# Fitting a minibinder to a HicB antitoxin

How do you cover a protein surface where acidic side chains, small amides and greasy patches lie side by side? Hydrophobic groups benefit from leaving water, but their polar neighbors pay for burial unless they find new partners. That is the problem posed by this site on a type II toxin-antitoxin system HicB family antitoxin from Fructobacillus.

The target sequence: MKYMYYATLYPDCDCIGVNFHDFPNVNTLGKDKIEATKMAKDALKGYLLAAEDNRIQLPERTNATDIQTKNGESLLAVVADTSLVLANKKKAVKPSNCCLL

The starting minibinder, 90 residues long: FSVEEYRRGDGITFKILDKNGRPVAYAYVNRDTLNVFIDLEPYVKSREEKAAIVERAIELLSPIIEASGDEKKIRRAYRILRRIRRNILQ

A model of the two together, with the target as the first chain:
């Protein structure tokens, strides 16, 4: 499926930080806006693939006009298409948590 | 916690399950970019439980991050993880 959500790109010391209003726990960063954009696309696609695989309900996209930005911040429309990635699931047996004596 | 692993291209997702088999979190790493995230299920409210899940997630992600051998990407990945941990535990 094709999805679009807005990312906020913001200055973060020597880097460009990325967050998604609709996915508070999806954060990334890049050394400049070009890298930050690539990282944003990868992060969103990775999340959406996981959501489809696990039937996680996705939020409705928040409109750009409802997303506040500060001076120096940019909104980026990030498009992800999950239909171009064939499923290659490999279900691993859980790692054992052993207490060492 | 038990763990299920899903792979799509360079992306690896760990589905973290509690002792009852209920999902508590998803942890992601891209083997090429070393992009990472940790997403807790909304019903997880206890700070103690959140901290335990986040530490388990980092334990799963760290070997993949370290295996890249790319020091700049590794530092970036841990910078992202520190921010995610802070946001989850605040």
């Amino acid at each position: 499926m094709k999805y679009m959500y807005y990312a906020t790109l913001y200055p973060d010391c020597d880097c460009i930080g990325v967050n998604f209003h609709d996915f508070p726990n999806v954060n990334t960063l890049g050394k400049d806006k070009i890298e930050a954009t690539k990282m944003a696309k990868d992060a969103l696609k990775g999340y959406l693939l996981a959501a489809e695989d696990n039937r996680i309900q996705l939020p409705e996209r928040t409109n750009a006009t409802d997303i506040q930005t500060k001076n120096g911040e940019s909104l980026l429309a990030v498009v992800a298409d999950t239909s171009l990635v064939l499923a290659n699931k490999k279900k691993a047996v859980k790692p054992s948590n052993c207490c060492l004596l | 916690f038990s763990v299920e692993e899903y792979r799509r291209g360079d992306g690896i997702t760990f589905k973290i399950l509690d002792k009852n088999g209920r999902p508590v979190a998803y942890a992601y790493v891209n083997r090429d970019t070393l992009n990472v995230f940790i997403d807790l299920e909304p019903y997880v409210k206890s700070r103690e439980e959140k901290a335990a899940i986040v530490e388990r997630a980092i334990e799963l992600l760290s070997p993949i991050i370290e295996a890249s051998g790319d020091e700049k990407k590794i530092r970036r990945a841990y910078r992202i993880l520190r921010r995610i941990r802070r946001n989850i535990l605040q």

Every structure and binding outcome here comes from computation, not from experiment.

At the start, the binder's strands lie against a target helix carrying Asp42, Tyr47 and Asp53. Its second helix covers target Thr28 and Leu29 and reaches the acids Asp12, Asp14 and Glu35. Each trial makes one or more replacements in the baseline, the best binder so far, and is compared with it.

## The strands and the second helix

Trial 1, Glu5Arg, leaves predicted binding about the same. The glutamate, on the binder's first strand, only grazes target Lys90, Lys91 and Ala92, and arginine finds no lasting partner. Reversing the charge seems to matter little at such a loose contact, and Glu5 stays.

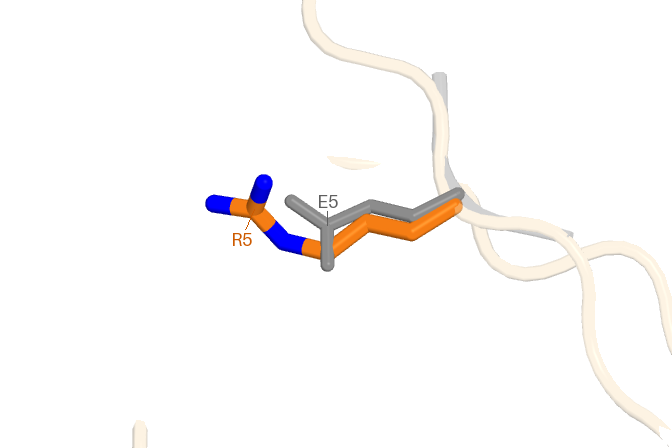
Glu5Arg, with the old binder laid onto the new pose: the old side chain is gray and the new one orange, while target residues, blue in close-ups, are too distant to appear here. The close-ups each come from a single predicted structure, whose polar contacts are dashed; the text counts only contacts that most of the models share.

With Arg8Ala/Ile80Thr/Arg83Trp, trial 2 is predicted to bind far more weakly. In the baseline, first-strand Arg8 lies against target Leu49 and Val85 and pairs with Asp53. On the second helix, Ile80 covers target Thr28 and Leu29, while binder Arg83 forms a salt bridge with target Asp12. The variant cannot be placed reliably, so its contacts are unknown. Losing charge pairing and hydrophobic surface together is a plausible cause, and the set is dropped.

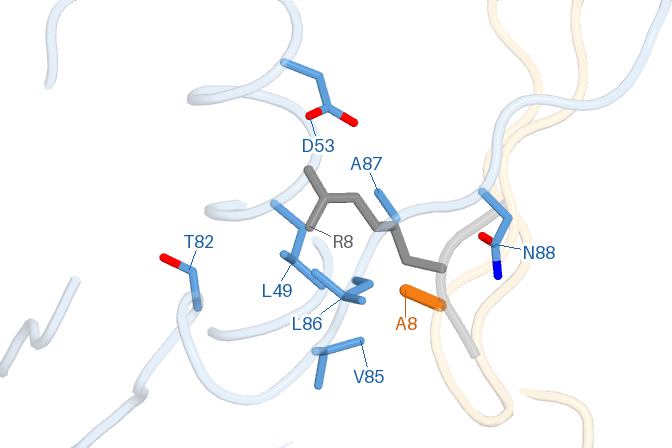
Arg8Ala, with target residues including Leu49, Asp53 and Val85.

Gly9Glu, in trial 3, is computed to be neutral. The loop glycine brushes target Val85, whereas glutamate holds on to nothing. Elsewhere, binder Thr33 and Asn35 settle against target Asp42, but binder Tyr28 loses its hydrogen bond to that acid and binder Lys15 leaves target Asn54. These shifts may offset each other. The baseline keeps Gly9.

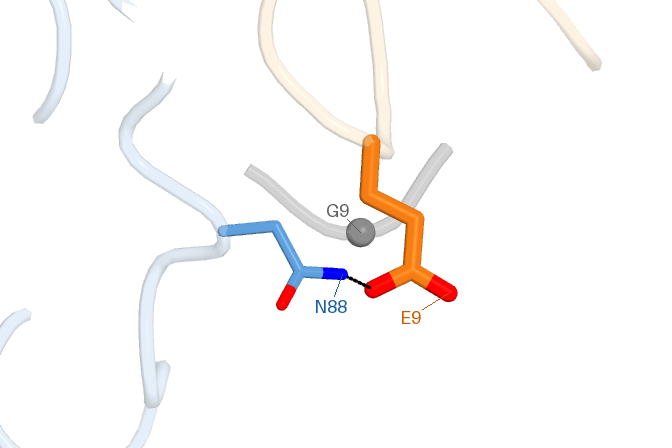
Gly9Glu beside target Asn88.

Computed binding goes down sharply in trial 4, Val3Phe/Phe37Asp/Arg79Met. Binder Val3 had rested on target Pro95, and fourth-strand Phe37 on target Gly46 and Tyr47. Arg79, on the second helix, had formed salt bridges with target Asp12 and Asp14. The new residues all make only glancing contact. Aspartate is a poor substitute for a ring lying over a glycine, and methionine cannot pair with acids, but their effects cannot be separated here. None is kept.

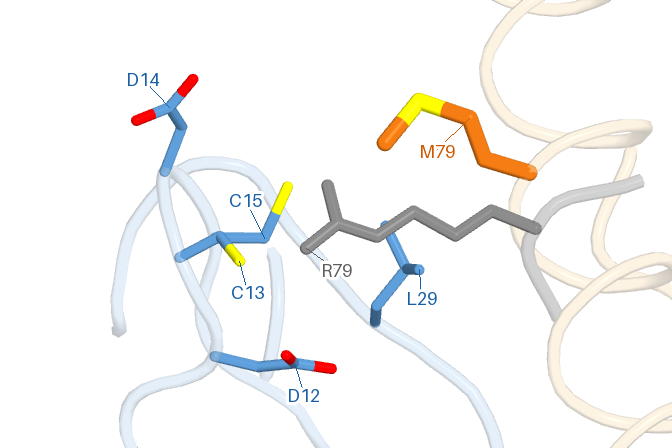
Arg79Met near target Asp12, Asp14, Cys15 and Leu29.

Trial 5, Lys72Tyr, is predicted to stabilize the complex. Lysine at this second-helix position has no stable partner, while tyrosine lies against target Glu35 and hydrogen-bonds to it. A lysine might look like the natural match for an acid, but a stiff ring tipped with a hydroxyl offers both surface and a donor. That probably explains the gain in this setting, and Tyr72 joins the baseline.

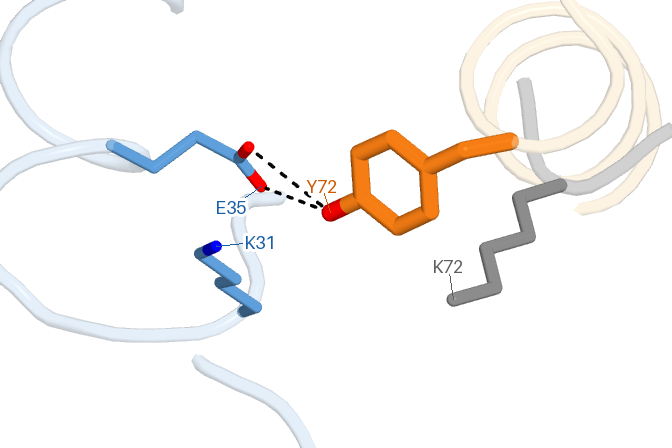
Lys72Tyr with target Lys31 and Glu35.

In trial 6, Arg7Gly makes little difference to predicted binding. The first-strand arginine skims target Asn88 and Lys89, and glycine is similarly loose beside Ala87 and Lys89, so there seems little to lose. Binder Tyr6 gains contact with target Asp53 and binder Arg8 a hydrogen bond to target Asn88, without net benefit. Arg7 remains.

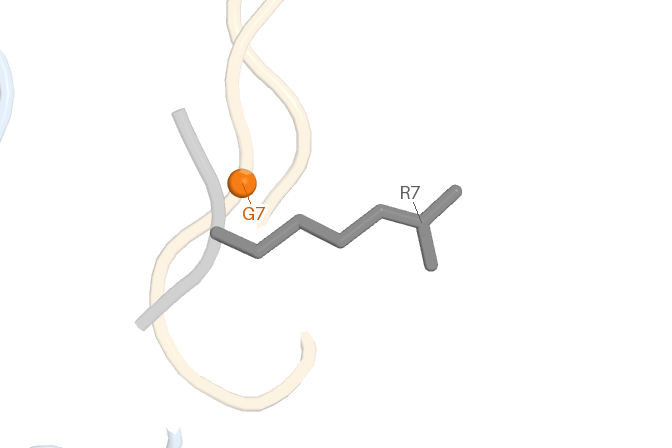
Arg7Gly, with no target residue near enough to show.

## Around the target's Asn27 to Leu29 strand

Glu5Gln/Asn35Asp/Asn87Leu leaves computed binding level in trial 7. Binder position 5 stays peripheral. On the fourth strand, Asp35 preserves the hydrogen bond to target Thr28, but puts a negative charge beside target Asp42, to which the amide had bonded. Second-helix Leu87 makes fuller contact with target Asn27. The backbone of binder Leu40 also gains a hydrogen bond to target Asn25, as binder Asp39 loses its bond to target Tyr47. Gains and costs may cancel, and the baseline stands.

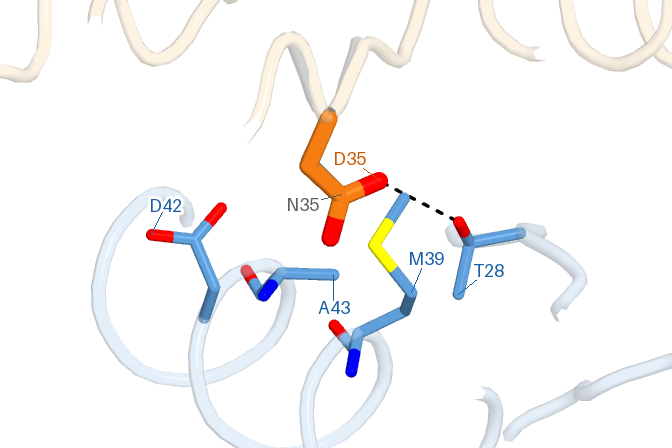
Asn35Asp among target Thr28, Met39, Asp42 and Ala43.

Trial 8, Arg83His, is predicted to bind about as tightly as the baseline. Arginine's salt bridge to target Asp12 and contact with Leu29 give way to a hydrogen bond with target Tyr10 and packing against Asn27. This patch appears to offer alternative partners to a shorter polar side chain. Arg83 is retained.

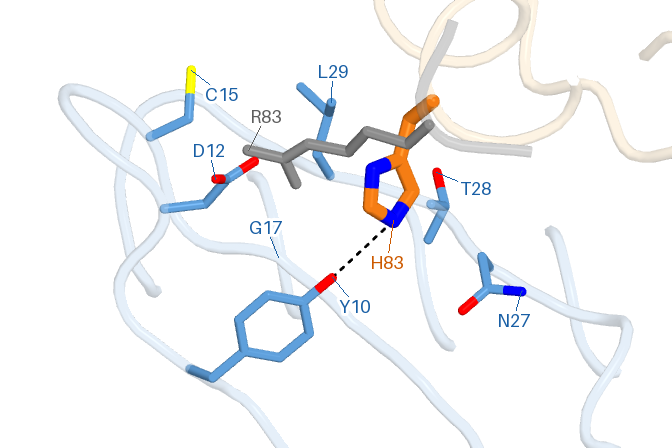
Arg83His with target residues including Tyr10, Asp12, Asn27 and Leu29.

Predicted binding is stronger with Ile84Ser in trial 9. Isoleucine, on the second helix, hardly reaches target Asn27, whereas serine hydrogen-bonds to it. A small hydroxyl likely suits that polar neighbor better than a hydrocarbon does. The backbone bond from binder Leu40 to target Asn25 also appears, although it came with no overall gain in trial 7. Ser84 is carried forward.

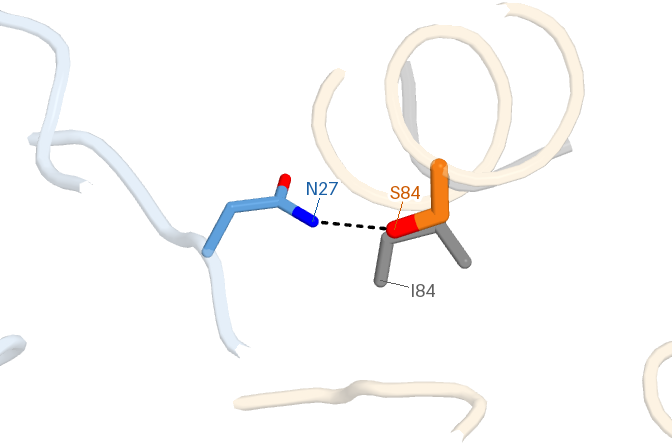
Ile84Ser next to target Asn27.

Trial 10 combines Glu4Ser/Glu5Arg/Ile80Thr and is computed to be unfavorable. Neither first-strand position has a steady partner before or after. Binder Thr80 touches target Asn27 instead of covering Thr28 and Leu29, and the binder's Leu40 backbone bond disappears, though its Arg79 gains a salt bridge to target Asp12. Lost hydrophobic packing at position 80 is the likeliest cause, but that replacement is not tested alone. The set is discarded.

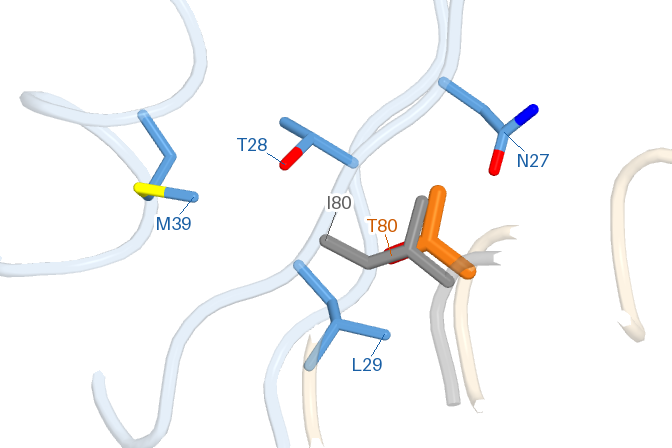
Ile80Thr with target Asn27, Thr28, Leu29 and Met39.

## The sheet and the target's Asp42 helix

The design in trial 11, Tyr6Thr/Tyr28Asn/Ser84Thr, is predicted to bind more tightly. Binder position 6 trades a faint contact with target Asn54 for faint ones with Asn88 and Lys90. Third-strand Asn28 gives up tyrosine's hydrogen bond to target Asp42 and most of its contact with Gly46, while binder Thr84 keeps the bond to target Asn27.

Binder Phe37 now reaches target Ala50 and binder Ile80 reaches target Asn27, but other contacts vanish, including the bond from binder Lys15 to target Asn54. The contacts do not clearly explain the gain, and no single replacement can claim it. All three enter the baseline.

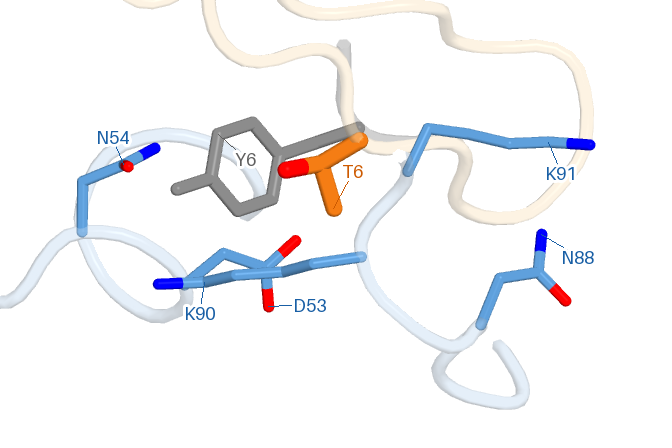
Tyr6Thr near target Asp53, Asn54, Asn88 and Lys90.

Asn30Lys, in trial 12, has no appreciable effect on computed binding. The third-strand asparagine hydrogen-bonds to target Asp42. Lysine makes a salt bridge instead and lies along target Asp42 and Gly46. The cost of stripping water from a charge and ordering a long side chain may absorb the benefit. Asn30 stays.

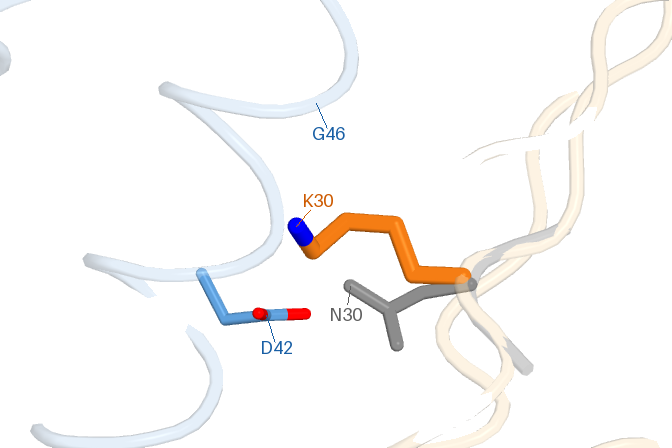
Asn30Lys with target Asp42 and Gly46.

Predicted binding holds steady in trial 13, Val3Ile. The first-strand valine only brushes target Ala92 and Val93, and the larger isoleucine makes no persistent contact, so its extra carbon apparently goes unused. Binder Arg79 gains a salt bridge to target Asp12 while binder Asp39 loses its bond to target Asn25. The baseline is unchanged.

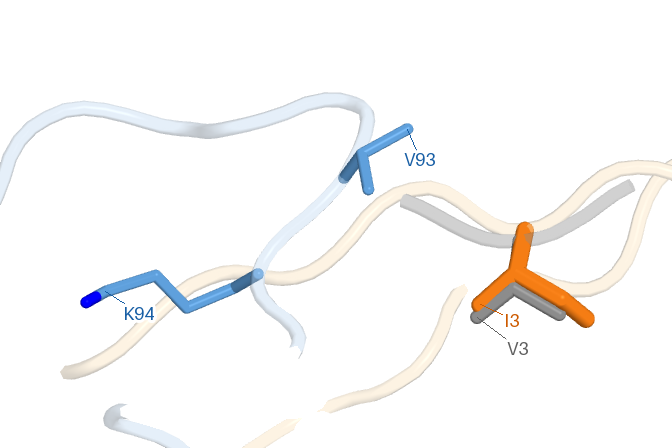
Val3Ile near target Val93 and Lys94.

Trial 14, Tyr26Phe/Glu48Asp/Tyr72Lys, is computed to be neutral. Third-strand Phe26 covers target Asn54 and Ile56 as tyrosine did, suggesting that the ring is enough, and first-helix position 48 engages nothing either way. Restoring binder Lys72 removes the contacts with target Glu35 gained in trial 5. New salt bridges from binder Arg79 and Arg83 to target Asp12 may compensate, or the tyrosine's value may depend on its surroundings. None of these replacements is adopted.

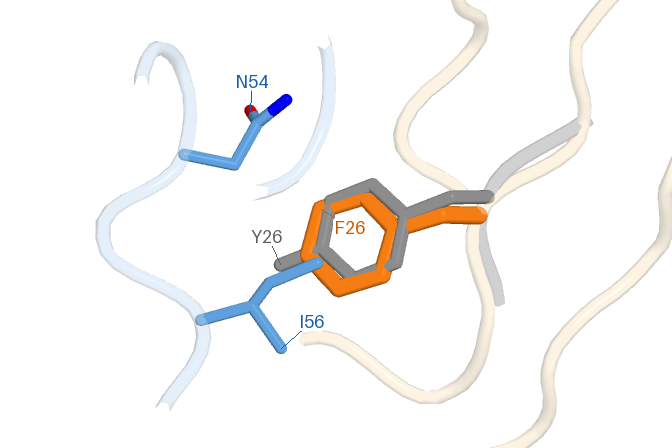
Tyr26Phe with target Asn54 and Ile56.

## Along the target's C-terminal stretch

With Glu5Tyr/Arg8Tyr/Lys15Val, trial 15 is predicted neither to stabilize nor to destabilize the complex. In this baseline, binder Glu5 shares a backbone hydrogen bond with target Lys91, which tyrosine loses. Binder Tyr8 lies against target Leu49 and Leu86 but cannot keep the salt bridge to Asp53, and second-strand position 15 remains marginal. Target Asp53 bonds to binder Thr6 instead, which may soften the loss. The set is left behind.

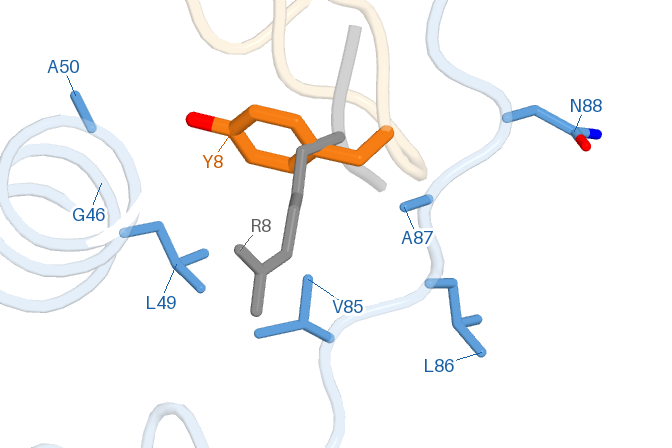
Arg8Tyr with target residues including Leu49, Val85 and Leu86.

Computed binding hardly moves with Leu60Asp in trial 16. The first-helix leucine just grazes target Leu101, and aspartate has no regular partner. Even this drastic chemical change seems tolerable at the fringe of the interface, though that says little about the binder's own stability. Leu60 is kept.

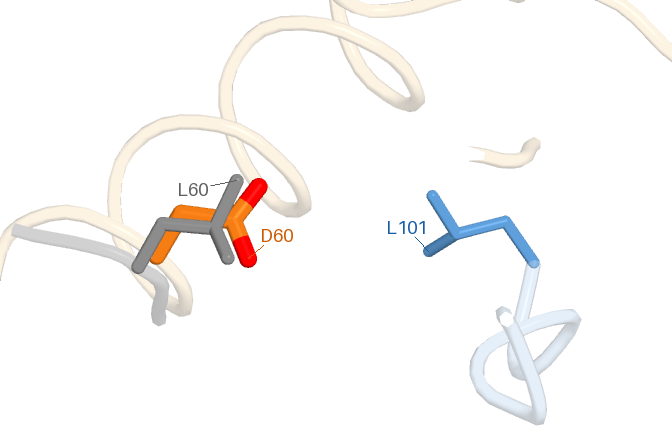
Leu60Asp near target Leu101.

In trial 17, Glu5Trp/Arg56Asn/Arg83Asn is predicted to bind much like the baseline. Binder Trp5 moves the backbone bond to target Lys90 and rests against Lys90 and Leu100. First-helix Asn56 sheds only faint contacts, but binder Asn83 loses arginine's hydrogen bonds to target Tyr10 and the Thr28 backbone. Added packing, including binder Ile64 against target Leu100, may balance that loss. The baseline stands.

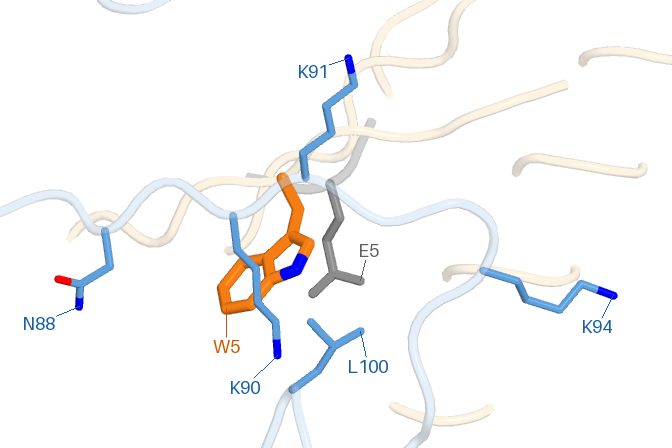
Glu5Trp with target residues including Lys90, Lys91 and Leu100.

Val3Met/Glu5Arg/Arg56Lys leaves predicted binding essentially unchanged in trial 18. None of the new residues holds the target, the backbone bond to target Lys91 is lost, and the binder shifts position. Its Arg79 and Arg83 pair with target Asp12, while its Asp39 loses the bond to target Asn25. The interface seems to rearrange without improving, and these replacements are not kept.

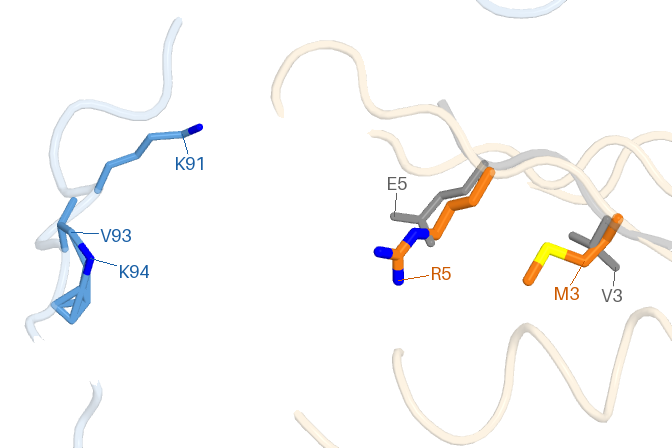
Glu5Arg and Val3Met near target Lys91, Val93 and Lys94.

## The interface as a whole

The best design of the series comes from trial 11. It differs from the start by Tyr6Thr/Tyr28Asn/Lys72Tyr/Ile84Thr and is predicted to bind far more tightly, with a confidently modelled interface.

Its sequence: FSVEETRRGDGITFKILDKNGRPVAYANVNRDTLNVFIDLEPYVKSREEKAAIVERAIELLSPIIEASGDEYKIRRAYRILRRTRRNILQ

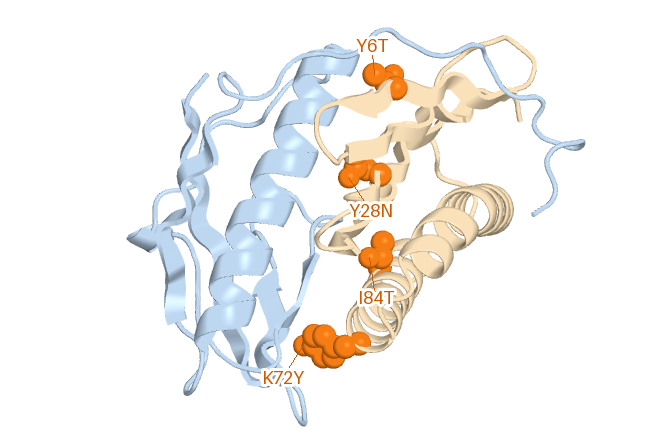
The final complex, with the target pale blue, the binder pale orange and side chains that differ from the start as orange spheres.

On the binder's sheet, the predictions favor aromatic rings with polar neighbors. Binder Phe37 covers target Tyr47 and Ala50, and either ring tried at position 26 covers target Asn54 and Ile56. Binder Asn30, Thr33 and Asn35 hydrogen-bond to target Asp42, while binder Asp39 engages target Asn25 and Tyr47. A large side chain at binder position 8 reaches target Leu49, and arginine there also pairs with Asp53.

On the second helix, they favor hydrophobic Ile80 over target Thr28 and Leu29, and a small hydroxyl at position 84 for target Asn27. Binder Arg76 and Arg79 meet target Glu35 and Asp14, respectively. Binder Tyr72 helps in at least one setting, while position 83 tolerates some shorter polar residues.

The predictions argue against threonine at binder position 80, and against stripping the ring from 37 along with the charge from 79, although these warnings all rest on combined replacements. Changes at the loosely engaged positions 3, 5, 7, 9 and 60 show no computed benefit, and an extra salt bridge is no guarantee of one. The favored binder keeps the hydrophobic patches covered and offers hydrogen bonds to the polar groups around them.